Biochemist: What is the target, and where is its site?

Structural biologist: It is MoaE, a molybdenum cofactor biosynthesis protein, from Ferroplasmaceae. The site spans parts of helices, strands and loops. All structures and binding outcomes here are computed predictions, not measurements.

Biochemist: The target sequence is: MIKIQNDPINIEDIQREIKDDYSGADVIFLGTVRKTDESKKNIKALYYESYDAMAEKSINKIIDDAKKMYDINKVCVIQRKGYVRLNEISIGIGVSSFHRKDAFMACEYIIDKIKELPPIWKKDIYDDGTEEWKSEL

The starting binder, a nanobody, is: ELQLVESGGGLVQAGGSLTVSCAASGFTSSSDFEGWSRQAPGKERELVAAINRLDFALYADTVKGRFTISRDNAKNTLYLQMNSLKPEDTAMYYCAKFVLRDGRVREYWGQGTQVTVSG

Predicted complex (target, then binder):
Amino acid sequence: MIKIQNDPINIEDIQREIKDDYSGADVIFLGTVRKTDESKKNIKALYYESYDAMAEKSINKIIDDAKKMYDINKVCVIQRKGYVRLNEISIGIGVSSFHRKDAFMACEYIIDKIKELPPIWKKDIYDDGTEEWKSEL
Amino acid sequence: ELQLVESGGGLVQAGGSLTVSCAASGFTSSSDFEGWSRQAPGKERELVAAINRLDFALYADTVKGRFTISRDNAKNTLYLQMNSLKPEDTAMYYCAKFVLRDGRVREYWGQGTQVTVSG
């Protein structure tokens, strides 16, 4: 399941989507908004913009490629759009598999590719009132 | 203002090949994503191919293996190589660019170039 949404991410939704009778491992990655970035400025919020239809197609291709590389069963990706506050979840990824190693490896592959490939843009909003669009997620 | 102009459309026989191109002019912001859509008479516009700044490419299932998207950043030109053309590929082909400009993500579309596949 792939979803781009304005509403907060609920971890239980990810768990439900990857639940699988033949899986012995679930891996969940949560990207969260941290207080600082490389600039050392204090982050107040992130803002995500997306070309939703193409972002969903891009993420689906990333998942399909991960399924070719790793023995995994179900995948869930939920990406936030709009404002995401400090400590909130910006992206959640769930992967279920028969053995844990494939779930870990696929989850890492998926998040790395999502940060590079889909038409999703991130703006950092700082406590000092400045804003900066980032070239990568 | 960014302007996109498609060219290279025309009439081609089934099984043939054609390259369409999209020249960009105006401001010099880099594009994060660019691509081709097509619209046949009486149908909705559909995505055909897209490419990002890292050369990650997407294709519609109906064209995968037959079409190749590419670009020449020095010429600000996007290409679509179309091989093994079928009558169902007949459509108006539009290029698009998605750019960050003035703190906003903006879509730019060309006016289109007609591709007609006979036979």

Numbering runs sequentially along each chain, not by an antibody scheme. What happens in the first trial, L58I?

Structural biologist: Binder L58, in CDR2, rests against the target's helical S58 and K61. The variant is predicted to bind better and becomes the baseline. Isoleucine meets target M54, K57 and S58, so its branch near the backbone may fit this helix more snugly.

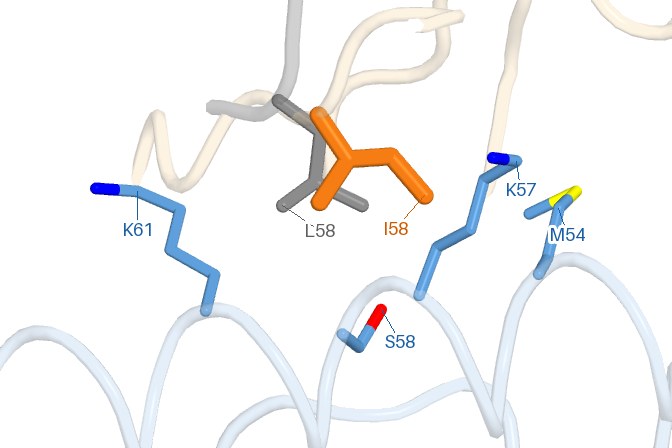
L58I beside target M54, K57, S58 and K61, with the old side chain gray, the new one orange and target residues blue. Throughout, dashed lines are the polar contacts of just the one model drawn; the text counts only contacts that most of the models share.

Biochemist: What about F33W, in CDR1?

Structural biologist: F33 touches target M54, L117, P118, P119 and W121. Tryptophan comes out ahead in the prediction and joins I58 in the baseline. It contacts only M54, P118 and P119, and binder A50 and G103 lose contacts too. Its broader ring may cover that nonpolar patch better.

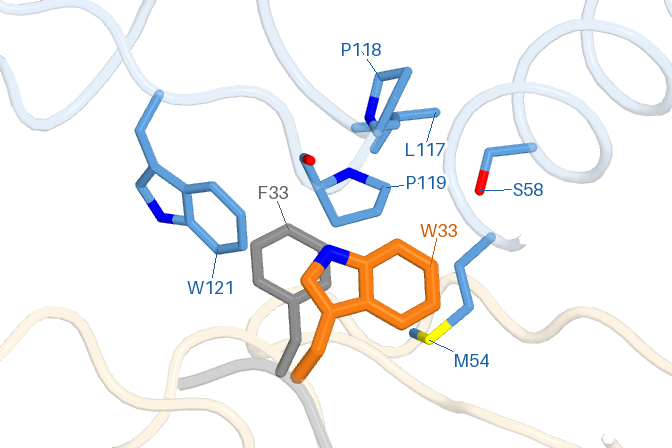
F33W with target M54, L117, P118, P119 and W121.

Biochemist: And F98L, in CDR3?

Structural biologist: F98 lies against target Y51 and M54. Predicted binding is about the same, so the baseline stands. Leucine reaches both, although binder L47 loses M54, which suggests that an aromatic ring is optional here.

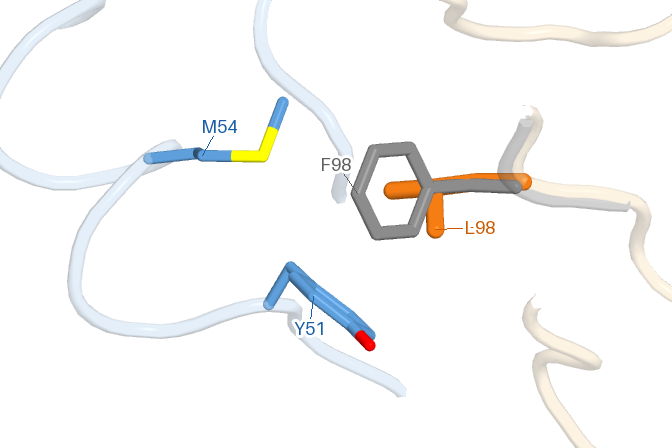
F98L with target Y51 and M54.

Biochemist: How does E107W fare?

Structural biologist: E107, in CDR3, leans on target Y51. This replacement is predicted to bind worse and is dropped. Tryptophan keeps Y51 and adds target M54, so the contacts alone don't explain the setback.

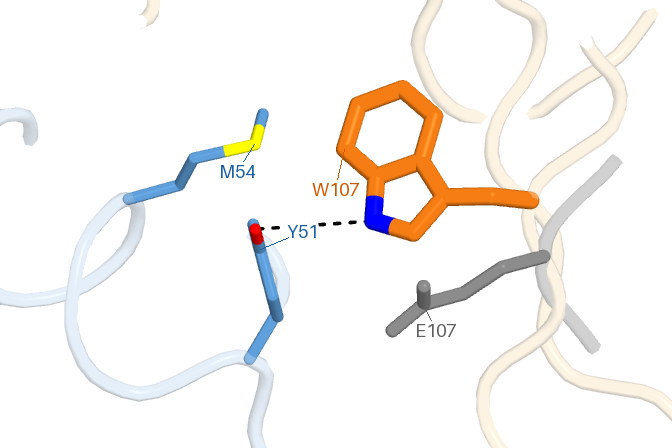
E107W with target Y51 and M54.

Biochemist: What does N52V do?

Structural biologist: N52, in CDR2, hydrogen-bonds to the backbone of target L117. Valine comes out far behind in the prediction, so N52 stays. Valine only grazes L117, and nearby contacts shift. The likely cost is the hydrogen bond, which its side chain cannot make.

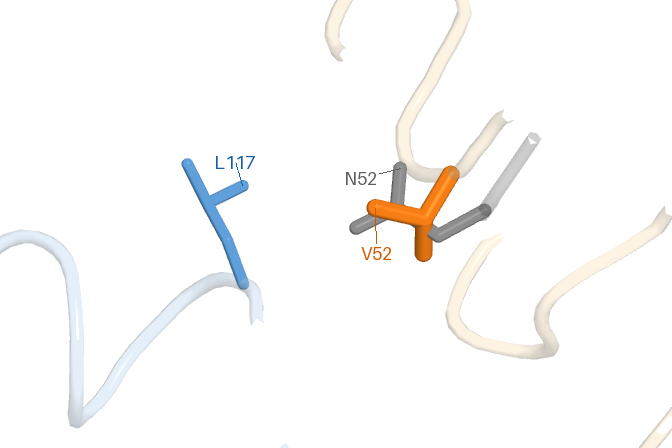
N52V with target L117.

Biochemist: What about F98D?

Structural biologist: The baseline's F98 contacts target Y51 and M54. Aspartate is predicted to bind far worse and is discarded. It keeps Y51 but loses M54, while the backbone of binder G103 gains a hydrogen bond to target W133. Since leucine is tolerated, the trouble is probably a short, charged group where nonpolar bulk belongs.

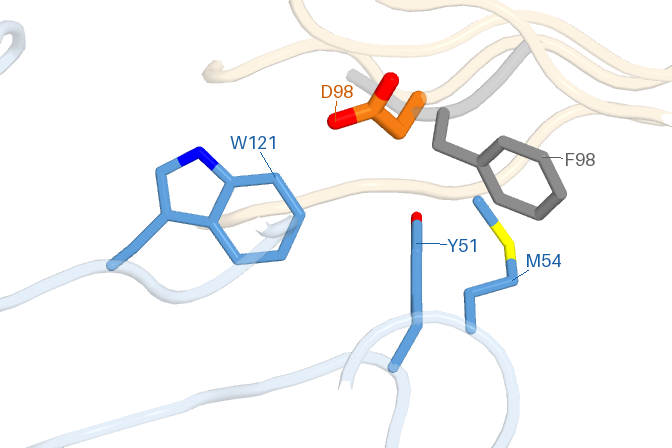
F98D with target Y51, M54 and W121.

Biochemist: And V105P, also in CDR3?

Structural biologist: V105 touches target W121. The prediction is essentially level, and valine stays. Proline reaches W133 as well, and binder W33 gains a hydrogen bond to the target's L117 backbone, with no evident net benefit.

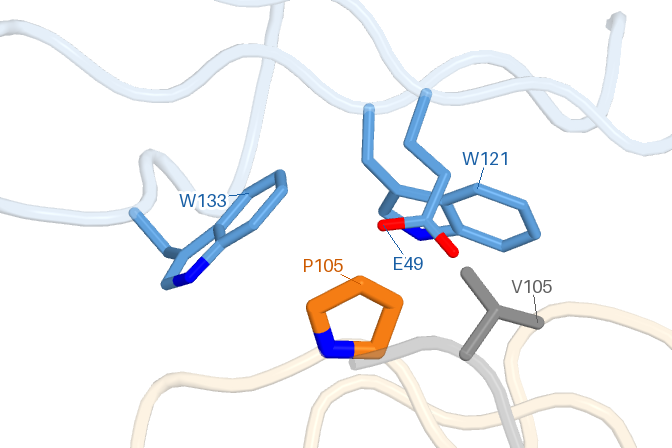
V105P with target E49, W121 and W133.

Biochemist: How does L100W compare?

Structural biologist: L100, in CDR3, sits against target W121 and W133. The variant is predicted to bind about as well and is not kept. Tryptophan holds both and extends to target K134 and S135. Contacts so near the chain's end may be worth little.

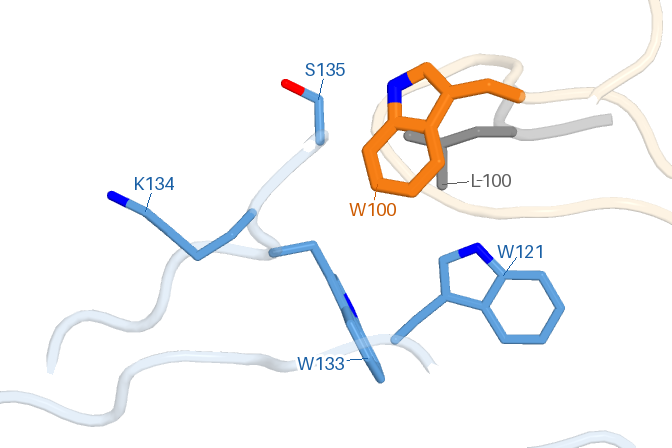
L100W with target W121, W133, K134 and S135, the old binder overlaid on the new pose.

Biochemist: What happens with R53H?

Structural biologist: R53, in CDR2, just brushes target S135. Predicted binding hardly moves, and arginine stays. Histidine has no stable target contact, and binder L47 loses target M54. Arginine probably contributes little to begin with.

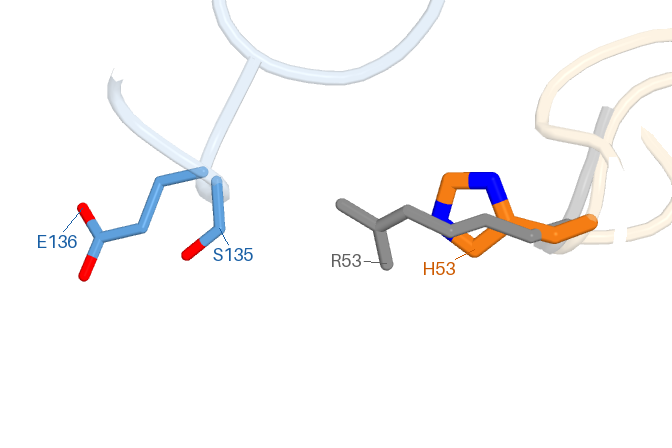
R53H with target S135 and E136.

Biochemist: And W33Y?

Structural biologist: W33 covers target M54, P118 and P119. Tyrosine comes out far behind in the prediction, so tryptophan remains. Yet tyrosine keeps those contacts, adds L117, and hydrogen-bonds to target S58 and the L117 backbone. The contacts don't explain this result, though burying a hydroxyl might cost more than those bonds repay.

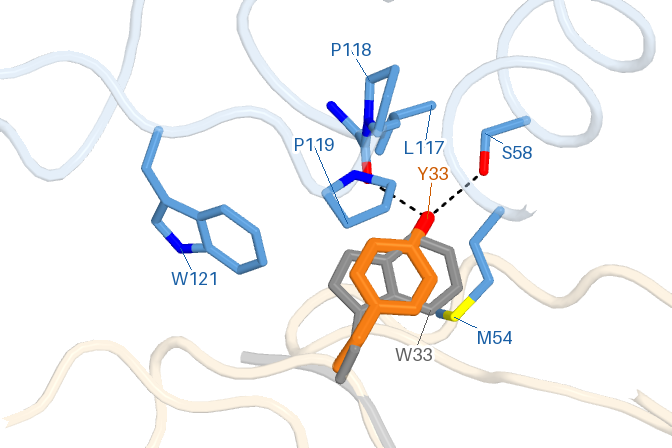
W33Y with target M54, S58, L117, P118 and P119.

Biochemist: What does D32L do?

Structural biologist: D32, in CDR1, hydrogen-bonds to target W121. The prediction is about even, leaving the baseline unchanged. Leucine rests against W121 instead, while binder L100 loses target W133 and binder E107 loses target Y51. These changes may offset one another.

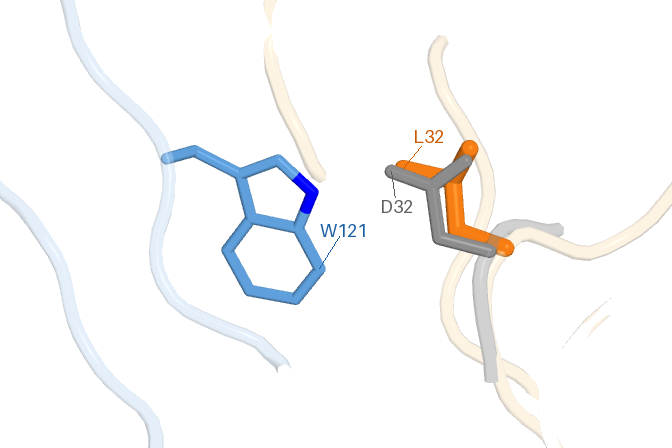
D32L with target W121.

Biochemist: How about I58D?

Structural biologist: I58 lies along target M54, K57 and S58. Aspartate is predicted to bind far worse and is set aside. No reliable pose emerges, so its contacts are unknown. With both leucine and isoleucine faring better, the position seems to need a nonpolar side chain.

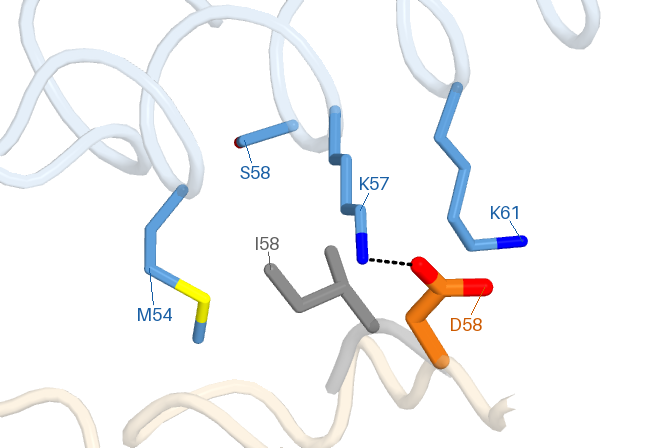
I58D with target M54, K57, S58 and K61.

Biochemist: And W33K?

Structural biologist: This replaces the ring on target M54, P118 and P119. Lysine falls far behind in the prediction and is not kept. The binder cannot be placed with confidence, but a flexible, charged chain is plausibly a poor match for methionine and prolines.

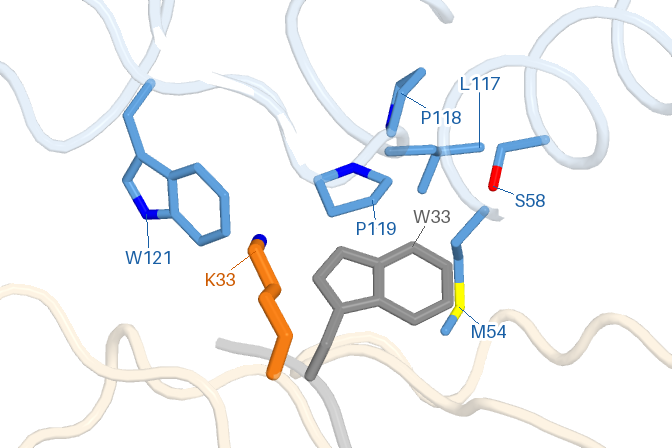
W33K with target M54, P118 and P119.

Biochemist: What about R53K?

Structural biologist: R53 has only its glancing contact with target S135. Lysine is predicted to bind much the same, so the baseline holds. Like histidine, it finds no lasting partner, again suggesting a peripheral position.

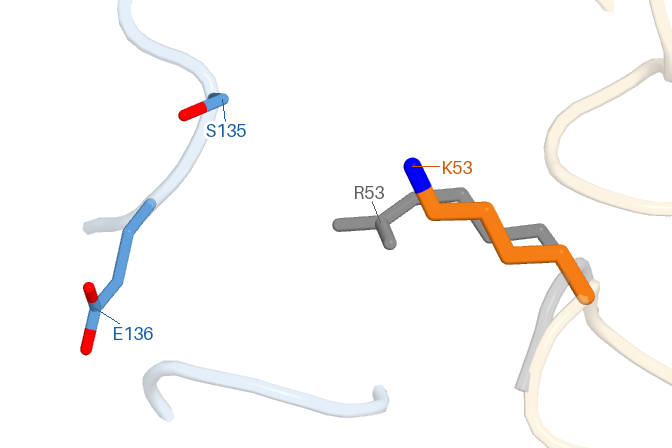
R53K with target S135 and E136.

Biochemist: How does L54V fare?

Structural biologist: Binder L54, in CDR2, meets target E116 and L117. Valine comes out level in the prediction, and leucine stays. The shorter chain merely skims both residues, so close packing here appears dispensable.

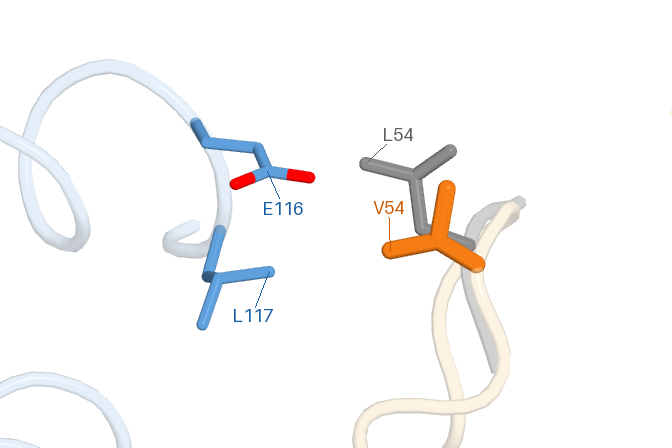
L54V with target E116 and L117.

Biochemist: What happens with S31K?

Structural biologist: S31, in CDR1, has no consistent target contact. Lysine is predicted to bind better and enters the baseline. It lies against target W121, while binder L100 gains target E49. Its length probably lets it reach an aromatic surface that serine cannot.

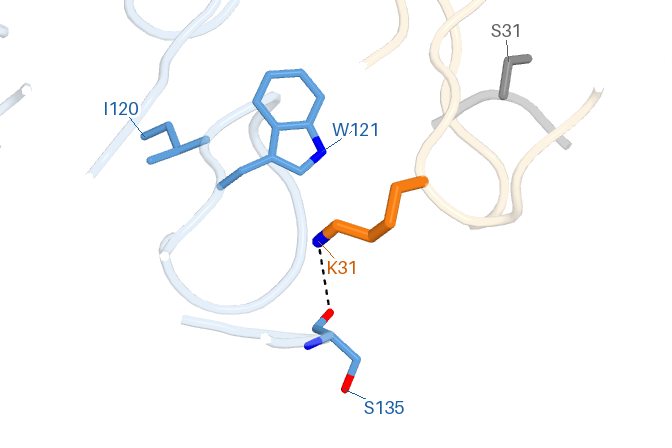
S31K with target I120, W121 and S135, the old binder overlaid on the new pose.

Biochemist: And E107D?

Structural biologist: In this baseline, E107 both touches and hydrogen-bonds to target Y51. Predicted binding is about unchanged, so glutamate stays. Aspartate keeps the contact without the bond, and binder V105 gains target S50. That hydrogen bond seems not to be essential.

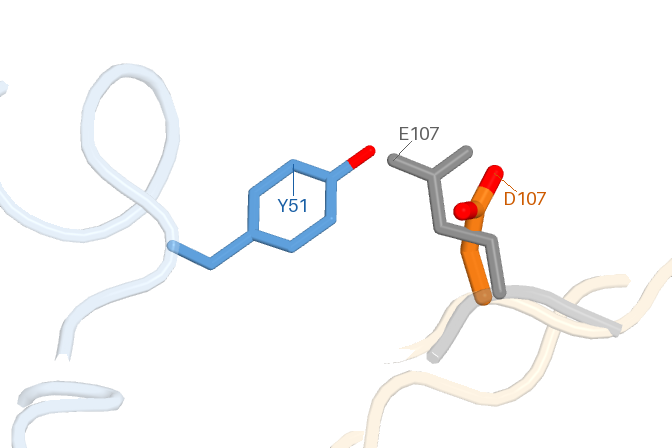
E107D with target Y51.

Biochemist: Which design ranks highest overall?

Structural biologist: The one carrying S31K+F33W+L58I, which is predicted to bind far better than the start and has a confidently modelled interface. Its sequence is: ELQLVESGGGLVQAGGSLTVSCAASGFTSSKDWEGWSRQAPGKERELVAAINRLDFAIYADTVKGRFTISRDNAKNTLYLQMNSLKPEDTAMYYCAKFVLRDGRVREYWGQGTQVTVSG

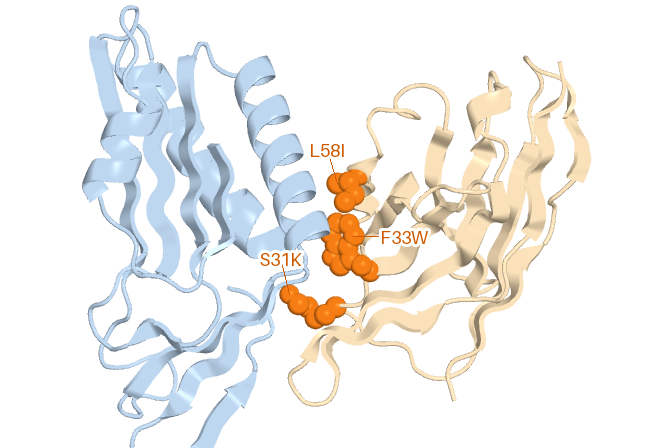
The final complex, with the target pale blue, the binder pale orange and the side chains of S31K+F33W+L58I as orange spheres.

Biochemist: So what does this target want from a binder?

Structural biologist: The predictions favor nonpolar cover around target M54. On the binder, that means tryptophan at 33, which also meets the two prolines, isoleucine at 58 along the helix, and phenylalanine or leucine at 98 beside target Y51. They also favor asparagine at 52, bonded to the target's L117 backbone, and lysine at 31 against target W121.

In the final model, binder F56 also contacts target S58, K61, I62 and L117. Target K57 makes a hydrogen bond with the backbone of binder Y59 and a salt bridge with binder D61. No trial tests those three binder positions.

Binder positions 32, 53, 54, 100 and 105 tolerate the replacements tried without gaining from them, and 107 accepts either acidic residue. The predictions argue against aspartate at 58 or 98, lysine or tyrosine at 33, valine at 52 and tryptophan at 107. They appear to reward the chemical fit of each side chain more than extra contacts.